A tyrosine on the last helix of this target, the ADP-ribose pyrophosphatase from Chthonomonas, offers a broad aromatic surface beside an exposed β-strand. A 75-residue minibinder is modelled against that site. All structures and binding effects described here are computed, and none has been measured.

Target sequence: MRAVLAFVFSGGQALLARIRGRGWCVPSGHVEAGETPENAIRREIREEVGASVGHLHLLGHYLLTPPHASPYLAAVYYTSLLSQEAIPEGSESQEARLFPLEAFPTHYYFWDPLVEAVCQYAFQQAAQSPP

Starting binder: MKDEKDYVIFFDYKNPNLTDEKIEEIGKILGKLDEERYKKTGRFEVSEEVAKKLSKKLDEFGVDYAVLPRRRKKQ

Predicted starting complex, target first:
């Protein structure tokens, strides 16, 4: 199984989507059959936050081991917000909003040292090499 | 070069699966100089070879981690 997620930046803030039954997180999802990871994350960004984005910069990968499931790889990108429209009908995403890094610990649906370190790294990379 | 630290690795250093024995195994892979960084951040700058070895152990231990290439400056 392969997944993708992205930090979508605008003005030093990143988009979070509030996903039904989960909470706030960055745009994310699974790579579908016949889909490249980059096309997958562009699709997820459109579906979850209604957005179009610029160049996708690969930050790296998570290797995640959920309870009672096989480990999986998640590619992590950062990019820039180009335009934003209403979230499509039927999406599990209820809302999308820009947050500064300082707001992530109190909003993100699950916050541990790994998530914190990766979020800090993403914001640092975006500041040093703006998307 | 094989010795270049081209990667940064992060892992959940507070994971309850990380017993003292497992932490010692991680330390052997990272070398003595990096032990203090592990205790503070779980963040290490590593070579590709070290990243692969550590990833294998973290997989074995059931500990989530992230491997990211270090951004080399382009002039």
């Amino acid at each position: 199984m392969r997944a993708v997620l992205a930090f979508v930046f605008s003005g030093g803030q990143a988009l979070l989507a509030r996903i039904r039954g989960r909470g706030w997180c960055v745009p994310s999802g699974h790579v579908e059959a016949g889909e490249t990871p980059e096309n997958a994350i562009r699709r997820e960004i459109r579906e979850e936050v209604g957005a179009s984005v610029g160049h996708l910069h690969l930050l790296g990968h998570y290797l995640l081991t959920p309870p009672h499931a096989s480990p999986y790889l998640a590619a992590v990108y950062y990019t820039s917000l180009l335009s934003q429209e209403a979230i499509p009908e039927g999406s599990e995403s209820q809302e999308a909003r820009l947050f500064p890094l300082e707001a992530f610990p109190t909003h993100y649906y699950f916050w541990d040292p790994l998530v914190e370190a990766v979020c800090q790294y993403a914001f640092q990379q975006a500041a040093q090499s703006p998307p | 070069m094989k010795d270049e630290k081209d990667y940064v690795i992060f892992f959940d250093y507070k994971n309850p699966n990380l017993t003292d024995e497992k932490i010692e195994e991680i330390g052997k892979i990272l070398g003595k100089l990096d032990e203090e960084r592990y205790k503070k951040t779980g963040r290490f700058e590593v070579s590709e070879e070290v990243a692969k070895k550590l990833s294998k152990k973290l997989d074995e231990f059931g500990v989530d981690y992230a491997v990211l290439p270090r951004r080399r400056k382009k002039q």

In the starting model, the binder's third strand pairs with the target strand through backbone hydrogen bonds, from binder Y65 to target L63 and from binder V67 to target H61. Binder F10 rests against A117 and that tyrosine, Y121, on the target helix. Each trial is compared with the parent, meaning the best design up to that point.

## Trial 1: Y13W

The predicted outcome of Y13W is a loss of binding. Binder Y13 sits in a loop against target P113, and with tryptophan there the complex can no longer be modelled with confidence. Aromatic rings often stack well on proline, but the larger indole may not fit here. The starting design remains the parent.

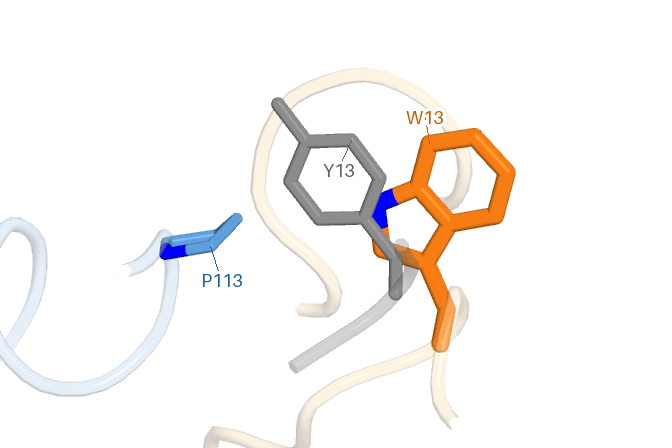
Y13W beside target P113, with the old side chain in gray, the new one in orange and the target in blue. Only one of the repeated predictions is pictured each time, with dashes for its possible hydrogen bonds; the text follows the consensus of the predictions, so the two can differ.

## Trial 2: D64M

Modelled binding, given D64M, drops. Binder D64, just before the third strand, lies against target L64 and hydrogen bonds to the backbone of target T65. Methionine is a poor replacement for that hydrogen bond acceptor, which may contribute, although the variant has no reliable pose to inspect. The substitution is discarded.

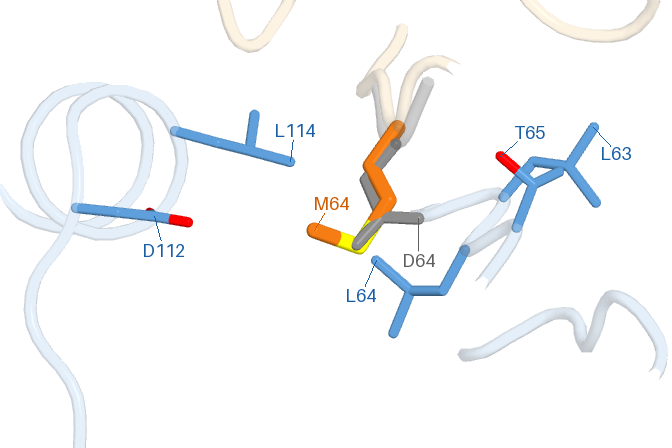
D64M with target L63, L64, T65, D112 and L114.

## Trial 3: L68S

What happens to predicted binding with L68S is that it goes up sharply. In the third strand, binder L68 touches target L59, G60 and Y121, whereas serine hydrogen bonds to the backbone of L59. Elsewhere, binder D12 replaces Y13 and K14 against target P113, and binder P69 loses its backbone hydrogen bond to target Y121.

The gain could come from the new polar contact, or from the binder settling differently once the leucine is gone. L68S is carried forward.

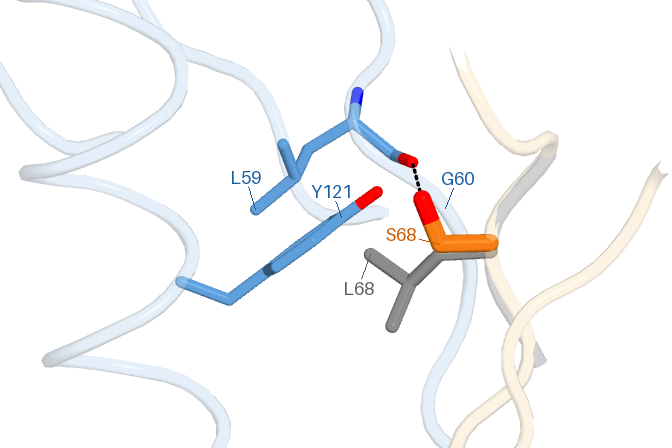
L68S with target L59, G60 and Y121.

## Trial 4: F10L+T41V+S68L

The computed outcome of F10L+T41V+S68L is a large loss of binding. In the parent, F10 on the first strand covers target A117, V118 and Y121, T41 on the second helix grazes A117, and S68 bonds to the target backbone. The variant cannot be placed confidently.

Undoing the previous gain is one suspect, and removing an aromatic ring from a hydrophobic patch is another, but this trial cannot separate them. The parent stays.

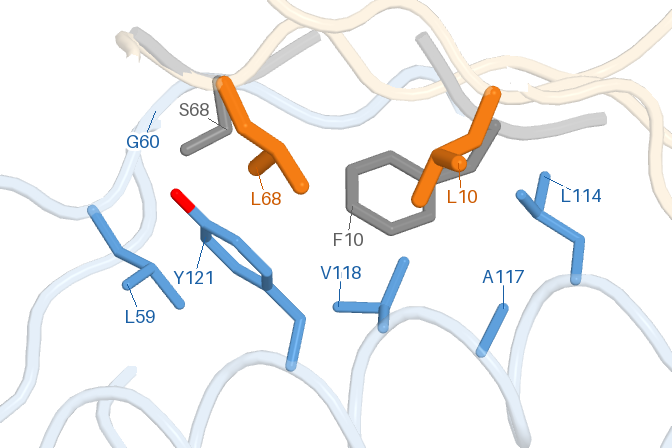
F10L and S68L with target L59, G60, L114, A117, V118 and Y121.

## Trial 5: Y65F+S68I+K74R

Predicted binding, given Y65F+S68I+K74R, rises. Binder F65 keeps the backbone pairing and side-chain contact that tyrosine makes with target L63. Binder I68 trades the serine hydrogen bond for packing against target L59 and Y121, while loop position 74 has no lasting contact before or after. Binder D59 also comes to rest on target L63.

Isoleucine is β-branched and suits strands, which might explain why it is accommodated where leucine fares poorly. No single substitution can take the credit, however, and all three enter the parent.

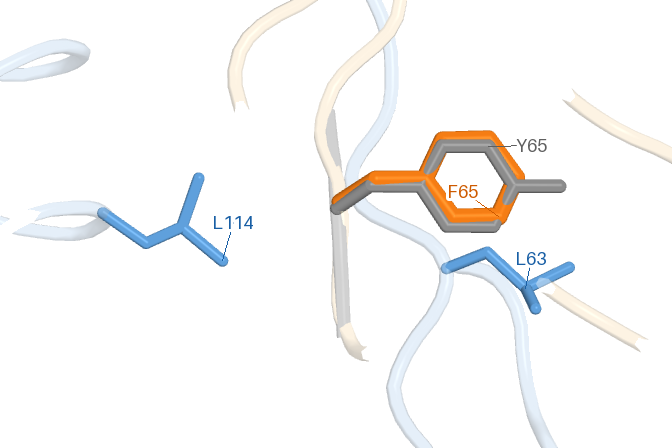
Y65F with target L63 and L114.

## Trial 6: D12L+D64P+R70K

With D12L+D64P+R70K, modelled binding goes down steeply. All three are binder loop positions: D12 contacts target P113, D64 engages target L64 and T65, and R70 only brushes target Y121. No trustworthy pose emerges for the variant, so the damage cannot be traced to a particular contact. None of the substitutions is kept.

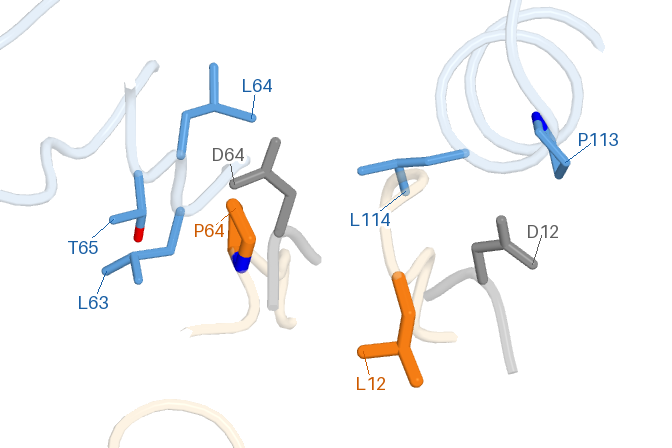
D64P and D12L, with the variant laid onto the parent's pose, near target L63, L64, T65, P113 and L114.

## Trial 7: D64P

The predicted outcome of D64P alone is a large loss of binding. Proline cannot reproduce the aspartate's hydrogen bond to the backbone of target T65, and it restricts the binder backbone just ahead of the pairing strand. Either effect could explain why the placement becomes uncertain in this background. The parent keeps D64.

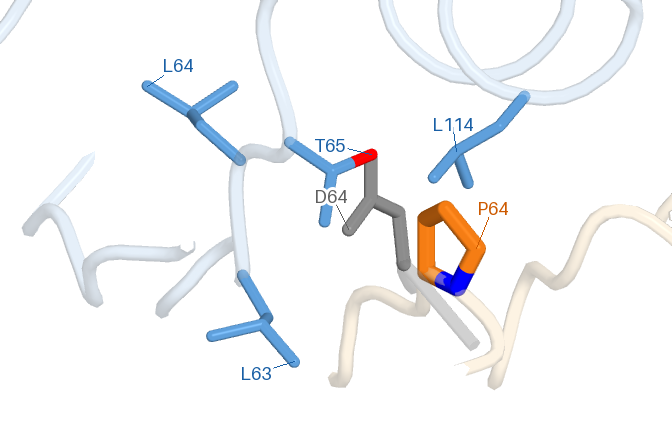
D64P with target L63, L64, T65 and L114.

## Trial 8: V8I+D64P+F65Q

Computed binding, given V8I+D64P+F65Q, stays about level. On the binder's first strand, I8 contacts target Y121 as valine does. Binder Q65 retains both backbone pairing and packing with target L63, and P64 still touches target L64 but lacks the bond to T65. Meanwhile, binder D59 gains a hydrogen bond to target T65, and binder R43 stops packing against Y121.

Proline at 64 is therefore tolerable in some company. The new bond from D59 may compensate, though that is only an inference. The parent is unchanged.

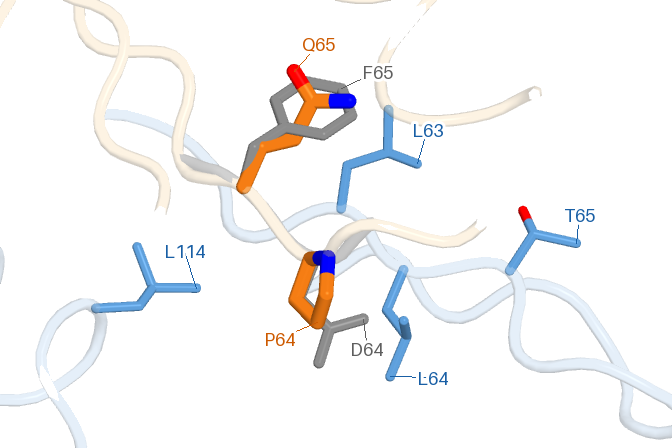
F65Q and D64P with target L63, L64, T65 and L114.

## Trial 9: R70K

What happens to predicted binding with R70K is that it goes down. Binder R70 makes glancing contact with target Y121, and the shorter lysine keeps the charge but finds no consistent partner. So small a difference in contacts does not really explain the loss. Arginine stays.

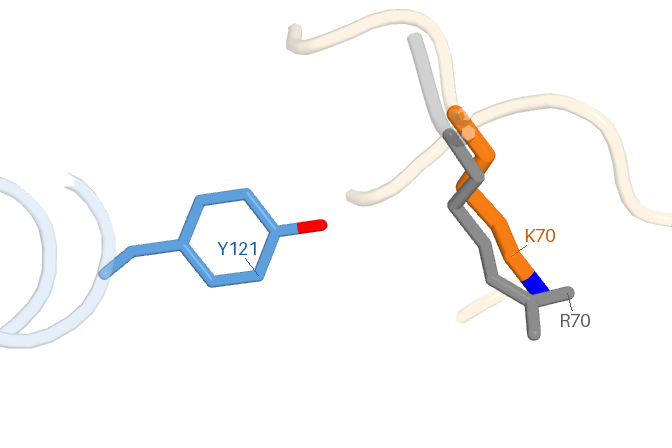
R70K beside target Y121.

## Trial 10: R43I

The modelled outcome of R43I is a large loss of binding. From the binder's second strand, R43 lies against target Y121 and hydrogen bonds to Q124. Isoleucine does neither and only skims target A117, suggesting that this position needs reach and a polar tip.

The binder's loop contacts change too: Y13 and K14 return to target P113, and D12 approaches target D112, where the like charges should repel. The parent keeps R43.

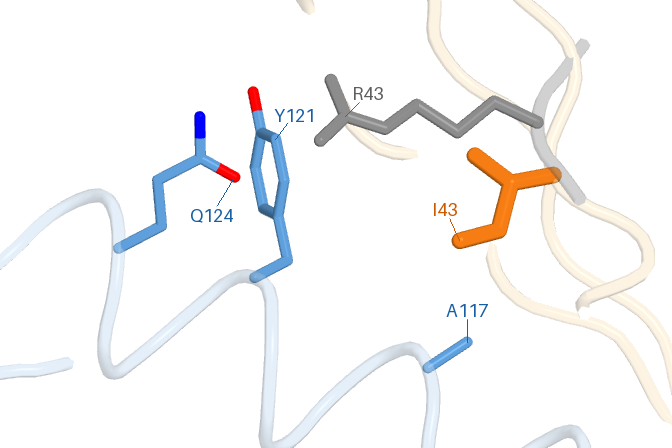
R43I with target A117, Y121 and Q124.

## Trial 11: T41L+D64P+R70K

Predicted binding, given T41L+D64P+R70K, drops a long way. Binder T41 has no stable target contact in this parent, D64 holds target L64 and T65, and R70 is at the fringe of Y121. The variant yields no dependable arrangement. D64P and R70K each hurt this parent on their own, so the result says little about T41L. The set is rejected.

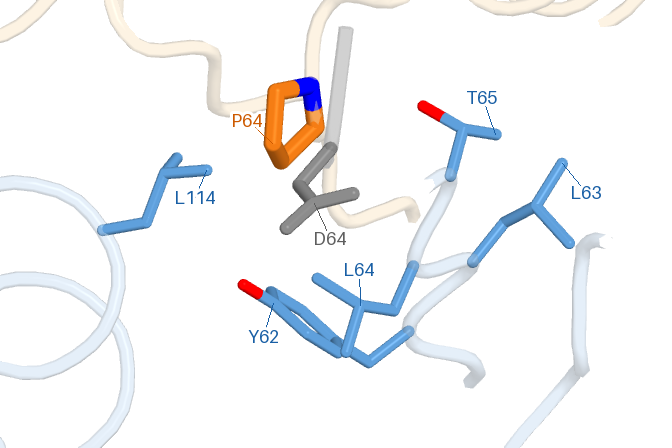
D64P with target Y62, L63, L64, T65 and L114.

## Trial 12: P69L

With P69L, computed binding goes down heavily. Binder P69, at the end of the third strand, lightly touches target L59 and G60. Leucine has the backbone NH that proline lacks, and it forms a backbone hydrogen bond with L59.

That looks attractive locally, but binder D12 again ends up near target D112. Proline may help hold a geometry that matters more than extending the strand pairing, and it stays in the parent.

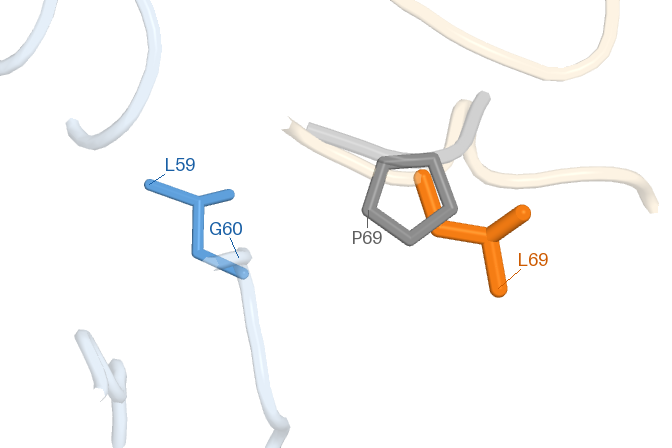
P69L with target L59 and G60.

## Trial 13: T41L

The predicted outcome of T41L is a large loss of binding. Neither side chain makes persistent contact with the target, so the effect is probably indirect. Binder D12 leaves target P113 and sits near D112, while binder Y13 and K14 take up contact with P113. The bulkier leucine may disturb the binder's own packing and shift this loop. T41 is retained.

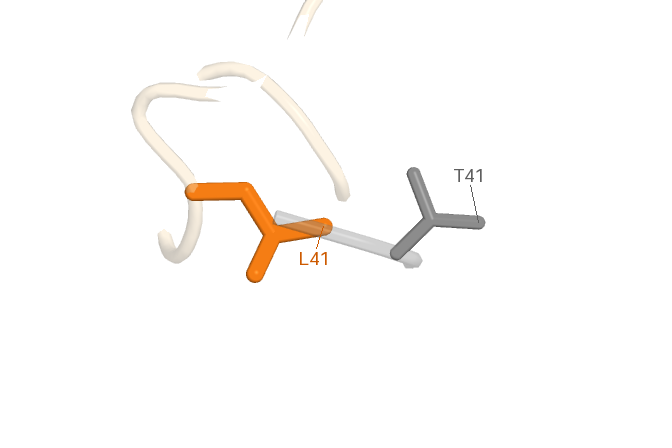
T41L, with the old binder laid onto the new pose and no target residue near enough to draw.

## Trial 14: D59I

Modelled binding, given D59I, rises. On the binder's third helix, D59 rests against target L63, and isoleucine keeps that contact while also reaching target P71. Both partners are nonpolar, so a hydrocarbon side chain plausibly covers them better and avoids the cost of partly burying a carboxylate. D59I joins the parent.

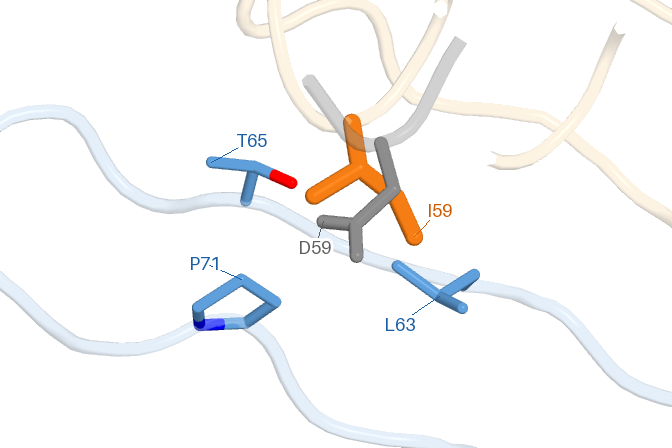
D59I with target L63, T65 and P71.

## Trial 15: F65Q+R70K+R72P

What happens to predicted binding with F65Q+R70K+R72P is that it more or less stays put. Binder Q65 preserves the pairing and packing with target L63, K70 grazes Y121 as arginine does, and loop position 72 remains without a regular partner.

New contacts appear, with binder Y13 on target P113, binder I59 on target T65, and a hydrogen bond from the binder's G62 backbone to T65. They bring no net gain, and the parent stands.

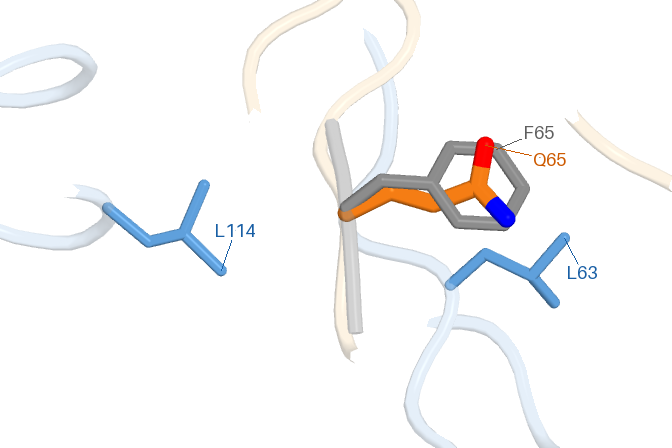
F65Q with target L63 and L114.

## Trial 16: R70K

The computed outcome of R70K on this parent is no real change in binding. As in trial 9, lysine gives up a marginal contact with target Y121. The contacts do not show why this is costly before D59I and harmless after it. The substitution is not adopted.

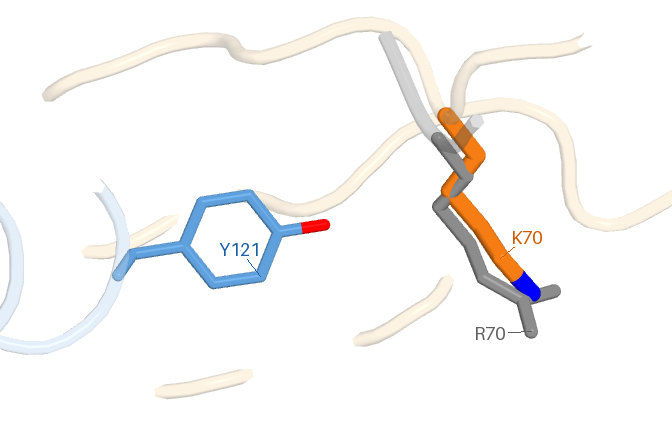
R70K with target Y121.

## The best design

The best design overall comes from trial 14 and is predicted to bind far better than the start, with a confidently modelled interface. Relative to the starting binder, it carries D59I+Y65F+L68I+K74R.

Final binder: MKDEKDYVIFFDYKNPNLTDEKIEEIGKILGKLDEERYKKTGRFEVSEEVAKKLSKKLIEFGVDFAVIPRRRKRQ

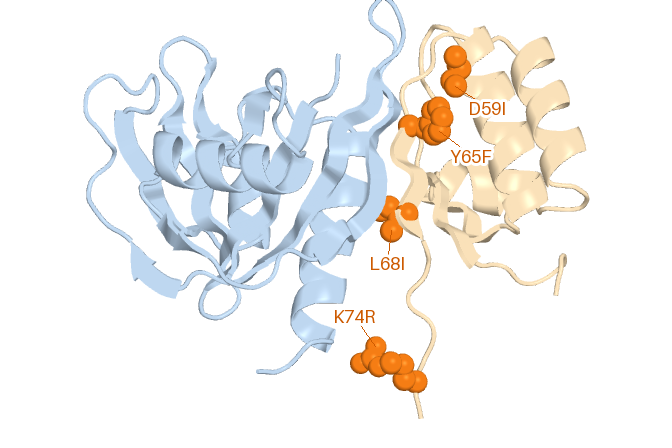
The whole final complex, with the target in pale blue, the binder in pale orange and the side chains that differ from the start as orange spheres.

## What this target wants

The predictions favor a binder strand that pairs with target H61 and L63 through binder positions 67 and 65, with A66 against target Y62. Tyrosine, phenylalanine and glutamine all preserve the pairing at 65. At binder 68, serine does much better than leucine, and isoleucine is part of a further gain. Aspartate is the safest choice at binder 64, where it bonds to the target T65 backbone, and hydrophobic isoleucine is preferred at binder 59, over target L63 and P71.

Against the target helix, the favored models place aromatic F10 on A117 and Y121, the long R43 side chain on Y121, and D12 on P113. They argue against tryptophan at binder 13, leucine at 41 or 69, isoleucine at 43, and methionine or, in most backgrounds, proline at 64. They also disfavor arrangements that bring binder D12 close to target D112, a feature of several large predicted losses caused by substitutions elsewhere in the binder.